# Minibinder design against RimM

The target was the ribosome maturation factor RimM.

Target sequence: MLNAEWVNIGFIRKPHGLQGYIRVQSLSDAPNRFTDLNQINIEFQDGHRETLDIETCRPDRDTLLMKFKGIDTPEEVTRLRGAYIQVPLTQAAPLPAGAFYVFEMIGSKVVSEEEKTIGVVREVISMPANDIIVVDTPDGELLVPAIQDVVLKISPEEERIVIRLIPGLIA

Starting binder sequence: MDEKFYKLIEKALELLISKNSDKEINEKKYEEAKKEADELRKKNNGMSKLFDIIQKLLKQYERFLKYLEKQ

A model of the two together, with the target as the first chain:
């Protein structure tokens, strides 16, 4: 039973213009992810959540221009900077073949290229550039950047992730 | 404000994946990141989640520096 699971689909950047528009960076690889959304949740960095209604959302090359109902000035919209836009897992778009949602990685066993057990994924932190995989190991937490040079294979069905142990990741 | 935290996190991640084994350069980069993190904490009254990430990354990098000392 997957209760109250949220999927981050956007990251709120800078206000745009004088009428309450704000730029949003998409965190989703799904095309048209934002096309049919009328209401979304905002999660702030302190964990606080609010529900907002979308008035308009338009693509602008590699970002989105978004307007929320009732937020009509840059002063009003500025408080949303740095927050995540989320939808419930039940509303998440299907992923392209081979892609995985963050929640599917939690609990996976992390091994090296030589199949040495490193630890277990406790959390995945969404970031604008690259996500951070937090791994519980016997020696403490290990933070692993989710980049192709480091994360070699993700197998959610096997609950297994293979990473390359570079010197900065050992200790 | 939040953008500065994210950029510092990216900087710390780059330090962790760096292939530079020069101890003096790595120590200088660590001290610069630590100073920047301290300044951000002083200016911020409640960004504890992002700051916790920064501190964890810096602690992880410090362990890497100690590993280099033994090489």
């Amino acid at each position: 039973m997957l209760n109250a699971e949220w999927v981050n689909i956007g990251f709120i950047r800078k206000p745009h213009g004088l009428q309450g528009y704000i730029r949003v960076q998409s965190l989703s690889d799904a095309p048209n992810r934002f096309t049919d959304l009328n209401q979304i949740n905002i999660e702030f960095q302190d964990g606080h959540r609010e529900t907002l209604d979308i008035e308009t959302c338009r693509p602008d090359r590699d970002t989105l221009l978004m307007k929320f109902k009732g937020i009509d000035t840059p002063e009003e919209v500025t408080r949303l900077r740095g927050a995540y836009i989320q939808v419930p897992l039940t509303q998440a778009a299907p992923l392209p073949a081979g892609a995985f949602y963050v929640f599917e990685m939690i609990g996976s066993k992390v091994v090296s290229e030589e199949e040495k057990t490193i630890g277990v994924v406790r959390e995945v932190i969404s970031m604008p550039a690259n996500d951070i995989i937090v791994v519980d190991t016997p020696d403490g937490e290990l933070l692993v950047p989710a980049i192709q040079d480091v994360v070699l294979k993700i197998s959610p069905e096997e609950e297994r992730i293979v990473i390359r142990l570079i010197p900065g990741l050992i200790a | 404000m939040d953008e500065k935290f994210y950029k510092l996190i990216e900087k710390a991640l780059e330090l962790l994946i760096s292939k530079n084994s020069d101890k003096e350069i790595n120590e200088k980069k660590y001290e610069e990141a630590k100073k920047e993190a301290d300044e951000l904490r002083k200016k911020n009254n409640g960004m504890s989640k992002l700051f916790d990430i920064i501190q964890k990354l810096l602690k992880q990098y410090e362990r890497f520096l100690k590993y280099l000392e033994k090489q």

All structures and changes in binding described here were predicted, not measured.

## 1. L50->R + F64->W

The starting binder was the first template. In its helix 3, L50 rested against target Q45, and F64 against target P167 and G168. The predicted effect of L50->R + F64->W was to reduce binding sharply.

No reliable pose emerged, and the candidate was dropped. A buried charge or an oversized ring may have been responsible, but the mutations could not be separated.

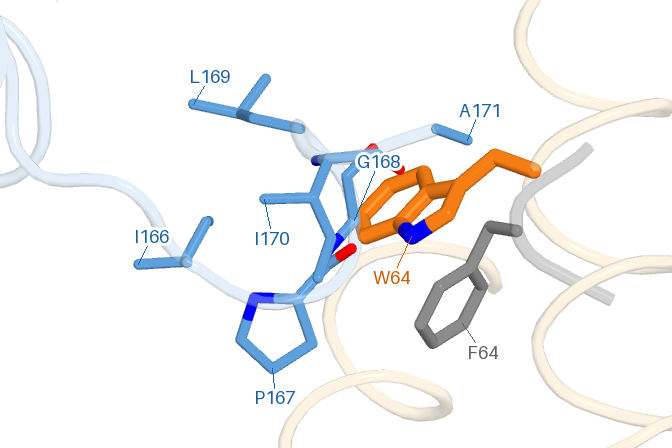
F64->W overlaid on the template's pose near target P167 and G168, with the old side chain gray, the new one orange and target residues blue. The close-ups each come from a single predicted structure, whose polar contacts are dashed; the text goes by what most predictions agree on, which may be fewer bonds.

## 2. E3->W + I53->F

Binder E3, in helix 1, formed a salt bridge with target R13, while I53, in helix 3, touched target I125. With E3->W + I53->F, the binder was predicted to grip the target far worse.

The candidate could not be placed with confidence and was discarded. Losing the charge pair, crowding target I125, or both could have been the cause.

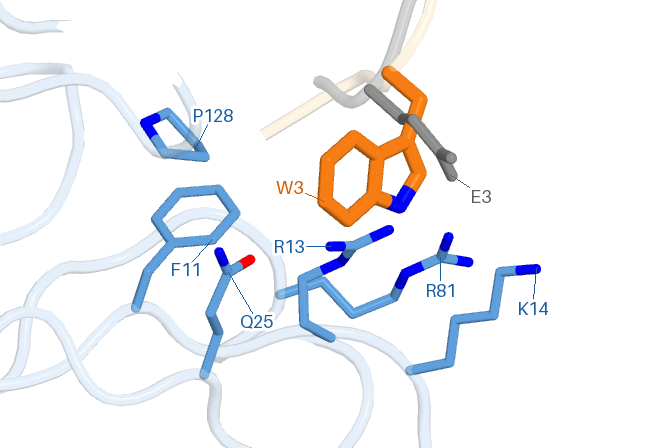
E3->W overlaid on the template's pose near target F11, R13 and K14.

## 3. M47->Y

M47, in the binder loop before helix 3, had no stable contact with the target. In the predictions, M47->Y appeared to boost binding.

Y47 leaned on target D46, although binder L50 lost its contact with target Q45. The broad, partly polar ring probably suited this polar loop better than a flexible methionine. This candidate became the template.

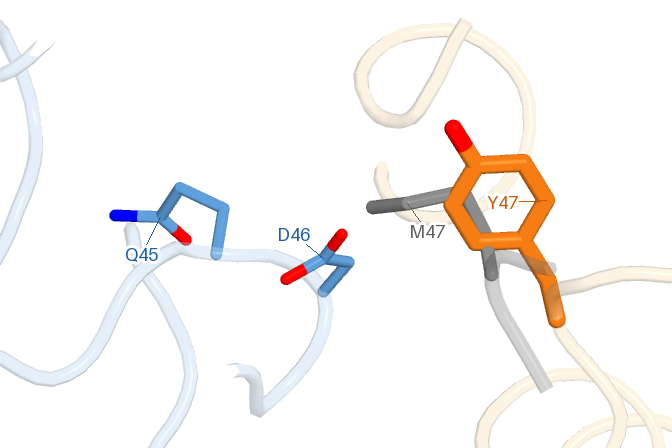
M47->Y beside target Q45 and D46.

## 4. L16->R

Binder L16, in helix 1, lay against target L169. L16->R made predicted binding much weaker.

R16 still touched L169 and added hydrogen bonds to the backbone of target P167 and G168. These evidently did not compensate, perhaps because burying a charge among hydrophobic residues costs too much lost hydration. The template kept L16.

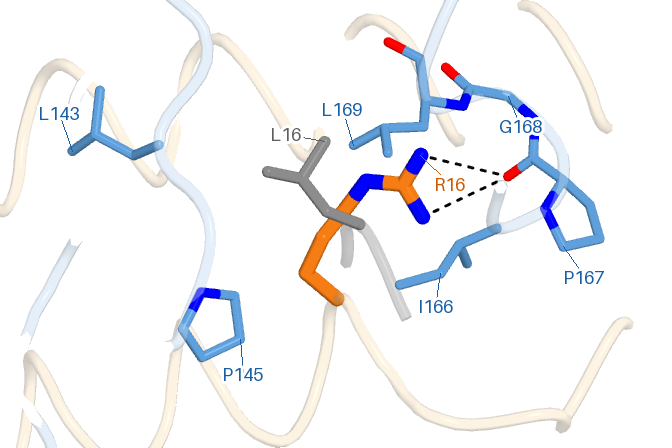
L16->R near target P167, G168 and L169.

## 5. D2->E + Y6->F

In the template's helix 1, D2 had no lasting target contact, and Y6 lay against target M127 and P128. The modelled grip of the D2->E + Y6->F variant was tighter than before.

E2 reached target F11 and R13 and formed salt bridges with R13 and R81. F6 kept the old contacts and added target F11 and R13. Elsewhere, binder Y47 gained target Q45 and G82, and the backbone of binder S48 hydrogen-bonded to Q45.

The longer acid plausibly reached the arginines more easily, while a ring without a hydroxyl may have sat better beside target F11. This comparison could not divide the credit, and both mutations entered the template.

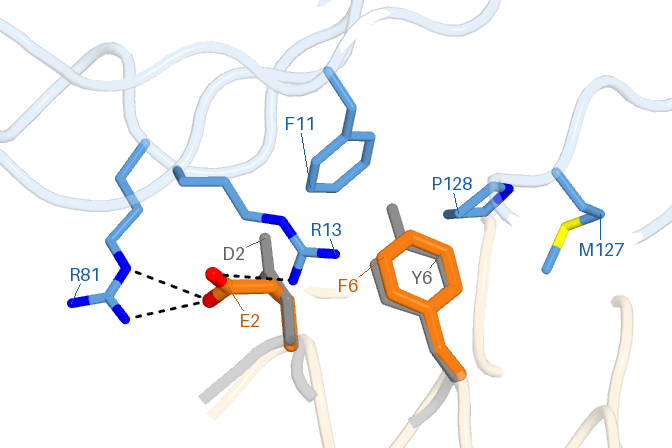
D2->E + Y6->F with target F11, R13, R81, M127 and P128, the old binder overlaid on the new pose.

## 6. Q60->M + R63->L

In helix 3, Q60 touched target L142 and L143 and hydrogen-bonded to the L143 backbone. Binder R63 touched target A171 and bonded to the backbone of E141 and A171. The computed effect of Q60->M + R63->L was a large reduction in binding.

No dependable pose was found. Neither new side chain could donate those hydrogen bonds, which may have left target backbone groups without partners. The template was unchanged.

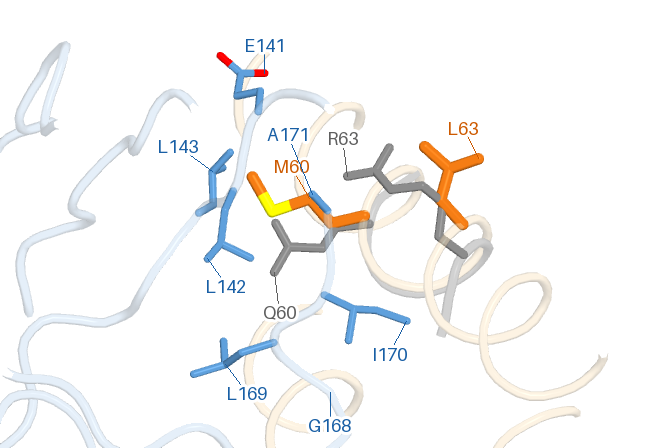
Q60->M + R63->L overlaid on the template's pose near target E141, L143 and A171.

## 7. L16->W

Binder L16 now only grazed target L143, I166, G168 and L169. With L16->W, the binder was expected to grip the target about the same.

W16 spread across target L142, V144, P145, V150, L165, I166 and L169, and hydrogen-bonded to the L143 backbone. However, binder Y47 and S48 lost their hold on target Q45. The hydrophobic patch seemed to accept a large ring, but gains there may have been offset at the Q45 loop. The mutation was not kept.

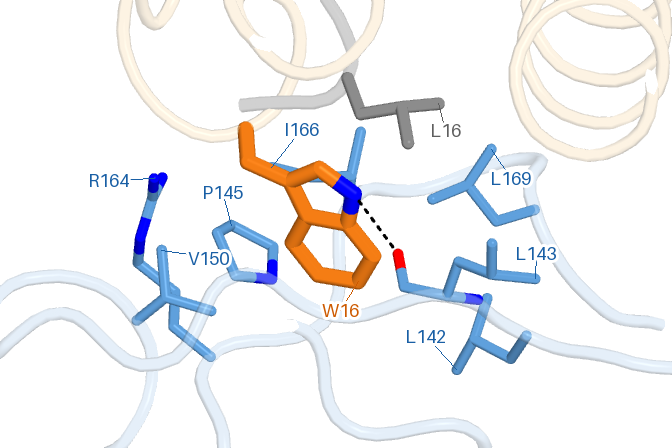
L16->W among target L142, L143, P145, V150, I166 and L169, the old binder overlaid on the new pose.

## 8. F6->Y

Binder F6 contacted target F11, R13, M127 and P128. According to the modelling, restoring tyrosine with F6->Y appeared to compromise binding.

Y6 touched only M127 and P128. Binder E2 also lost its contact and salt bridge with target R13, and Y47 left target G82. The hydroxyl probably prevented a close fit near F11 and R13. This single reversal suggested that F6 had contributed to the gain in candidate 5, and F6 stayed.

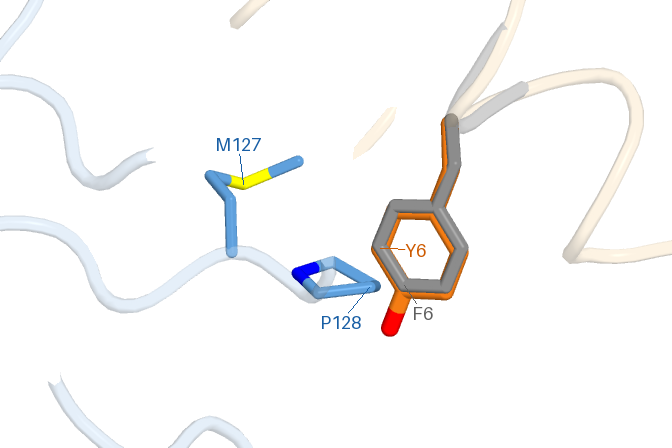
F6->Y beside target M127 and P128, the old binder overlaid on the new pose.

## 9. L16->W + Y67->W

Binder L16 lightly brushed the patch around target L169, while Y67, in helix 3, touched target I170. L16->W + Y67->W made predicted binding essentially no different.

W16 repeated its contacts from candidate 7, and W67 lay on target P167 and G168 instead of I170. Binder Y47 and S48 again lost contacts with target Q45. Since L16->W alone was also neutral, the second tryptophan apparently just exchanged one surface for another. Neither mutation was adopted.

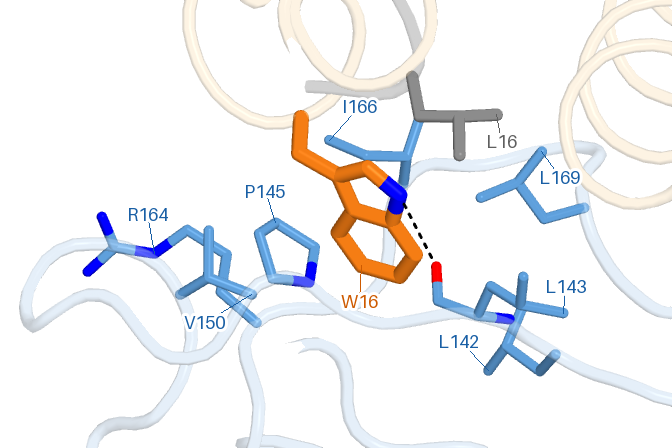
The L16->W mutation among target L143, P145, I166 and L169, the old binder overlaid on the new pose.

## 10. L50->V

The backbone of binder L50 hydrogen-bonded to target Q45. The L50->V variant's predicted grip was far looser than before.

V50 hardly reached Q45. Also lost were the backbone bond from binder S48 to Q45, the contact of Y47 with target G82, and the salt bridge of E2 with target R13. Shorter, beta-branched valine is less suited to helices and may have disturbed the start of helix 3. Leucine was retained.

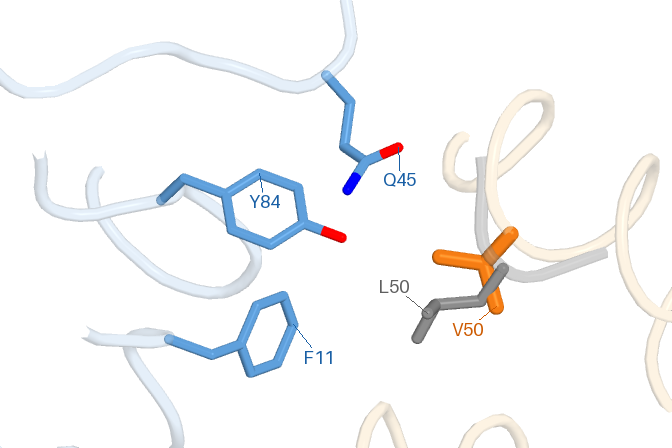
L50->V near target F11, Q45 and Y84.

## 11. Q60->Y

Binder Q60 sat against target L142 and L143, hydrogen-bonded to the L143 backbone. The modelled effect of Q60->Y was to reduce binding greatly.

Y60 preserved those interactions and added target L169, so the local contacts did not explain the result. Farther away, binder E2 and F6 lost interactions with target R13, and Y47 with target Q45. The bulky ring may have shifted the whole binder. The candidate was set aside.

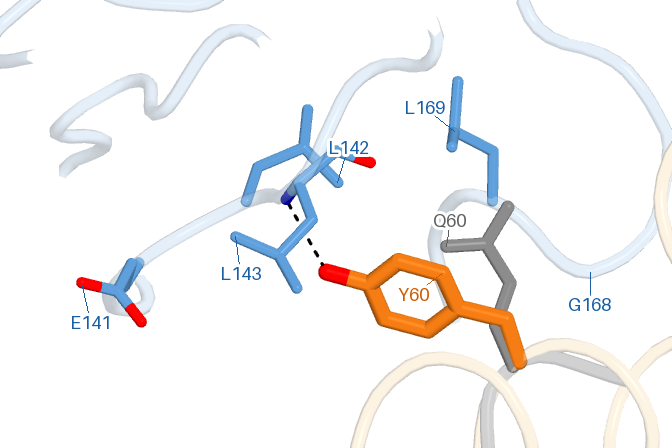
Q60->Y near target L142, L143 and L169, the old binder overlaid on the new pose.

## 12. Q60->K

The template still had Q60 at the target's L142 and L143 strand. With Q60->K, the binder was computed to grip the target much worse.

The pose was too uncertain to interpret. Together with the methionine and tyrosine candidates, this suggested that the site needed glutamine's combination of modest size, neutrality and hydrogen bonding. Q60 remained.

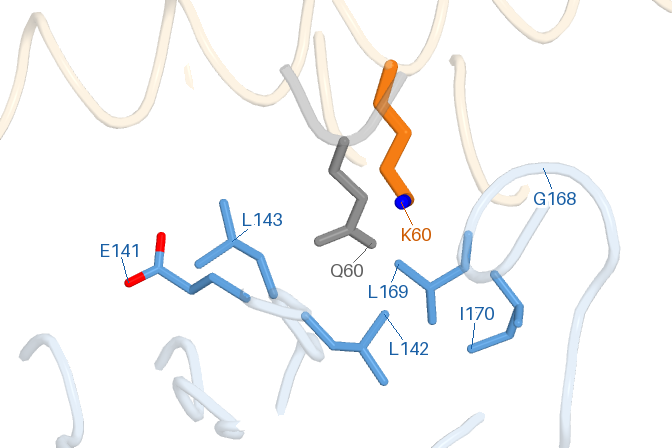
Q60->K near target E141, L142 and L143.

## 13. E2->M + I53->M

Binder E2 touched target F11 and R13 and paired with R13 and R81, while I53 rested on target I125. In the predictions, E2->M + I53->M appeared to compromise binding severely.

No trustworthy pose resulted, and the template stood. Methionine could not form the salt bridges, and may also have fitted I125 less snugly than isoleucine. As in candidate 2, the role of position 53 was not isolated.

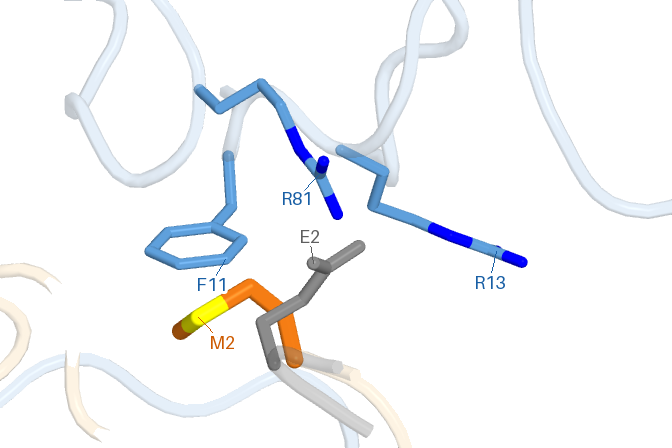
The E2->M mutation near target F11, R13 and R81.

## 14. F64->H

Binder F64 covered target P167 and G168. F64->H left computed binding about the same.

H64 touched target I166 and P167 and hydrogen-bonded to the P167 backbone. Among other shifts, binder E3 replaced E2 in the salt bridge to target R13, and R63 lost its bond to the target E141 backbone. A smaller, polar ring seemed able to trade some hydrophobic contact for a hydrogen bond. The template kept F64.

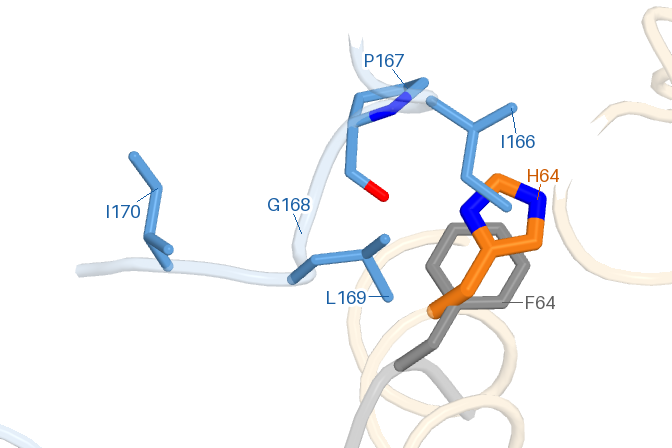
F64->H beside target I166, P167 and G168.

## 15. E10->D + S48->H

Binder E10, in helix 1, only skimmed target A129 and N130. S48, at the start of helix 3, made hydrogen bonds with target Q45 involving the backbone of each residue. The predicted grip of the E10->D + S48->H variant was tighter than before.

D10 remained marginal, just brushing A129. H48 lay against target Q45 and D46, and binder K49 gained target Y84. Fuller coverage of the Q45 loop was a plausible reason, although neither mutation was tested alone. Both were carried forward.

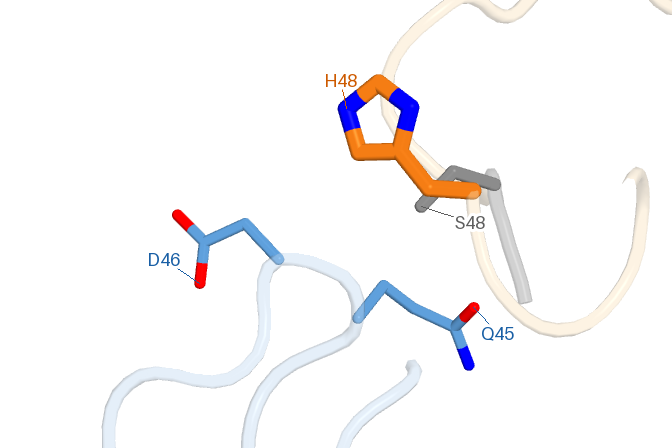
The S48->H mutation beside target Q45 and D46.

## Final design and what the predictions favored

Candidate 15 was the best design overall, carrying D2->E + Y6->F + E10->D + M47->Y + S48->H. It had a confidently modelled interface and was predicted to bind far better than the starting binder.

Final binder sequence: MEEKFFKLIDKALELLISKNSDKEINEKKYEEAKKEADELRKKNNGYHKLFDIIQKLLKQYERFLKYLEKQ

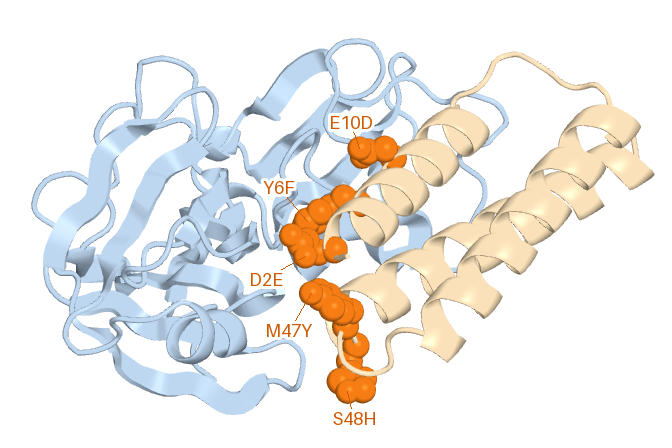
The final complex, with the target pale blue, the binder pale orange and side chains that differ from the start as orange spheres.

In binder helix 1, the predictions favored glutamate at position 2, within reach of target R13 and R81, and phenylalanine over tyrosine at 6, between target F11 and M127. Binder I9, L13 and I17, never varied, supplied hydrophobic contact with target M127, I132, P145 and I166. Position 16 tolerated leucine or tryptophan.

At the target's Q45 and D46 loop, the favored design had polar rings at binder positions 47 and 48, followed by K49, paired with target E43, and leucine at 50. Farther along helix 3, I53 and L57 met target I125 and L143, and K56 paired with target E141. Glutamine was preferred at 60, bonded to the target L143 backbone, with R63 bonded to the E141 backbone. Position 64 accepted phenylalanine or histidine, and 67 apparently tyrosine or tryptophan.

The predictions argued against arginine at binder position 16, valine at 50, and tyrosine or lysine at 60. Replacing E2, E3, I53 or R63 with hydrophobic alternatives, or introducing R50 or W64, looked risky, though that evidence came only from paired mutations. Extra local contacts were no guarantee of better predicted binding, especially when the hold on target R13 or Q45 slipped.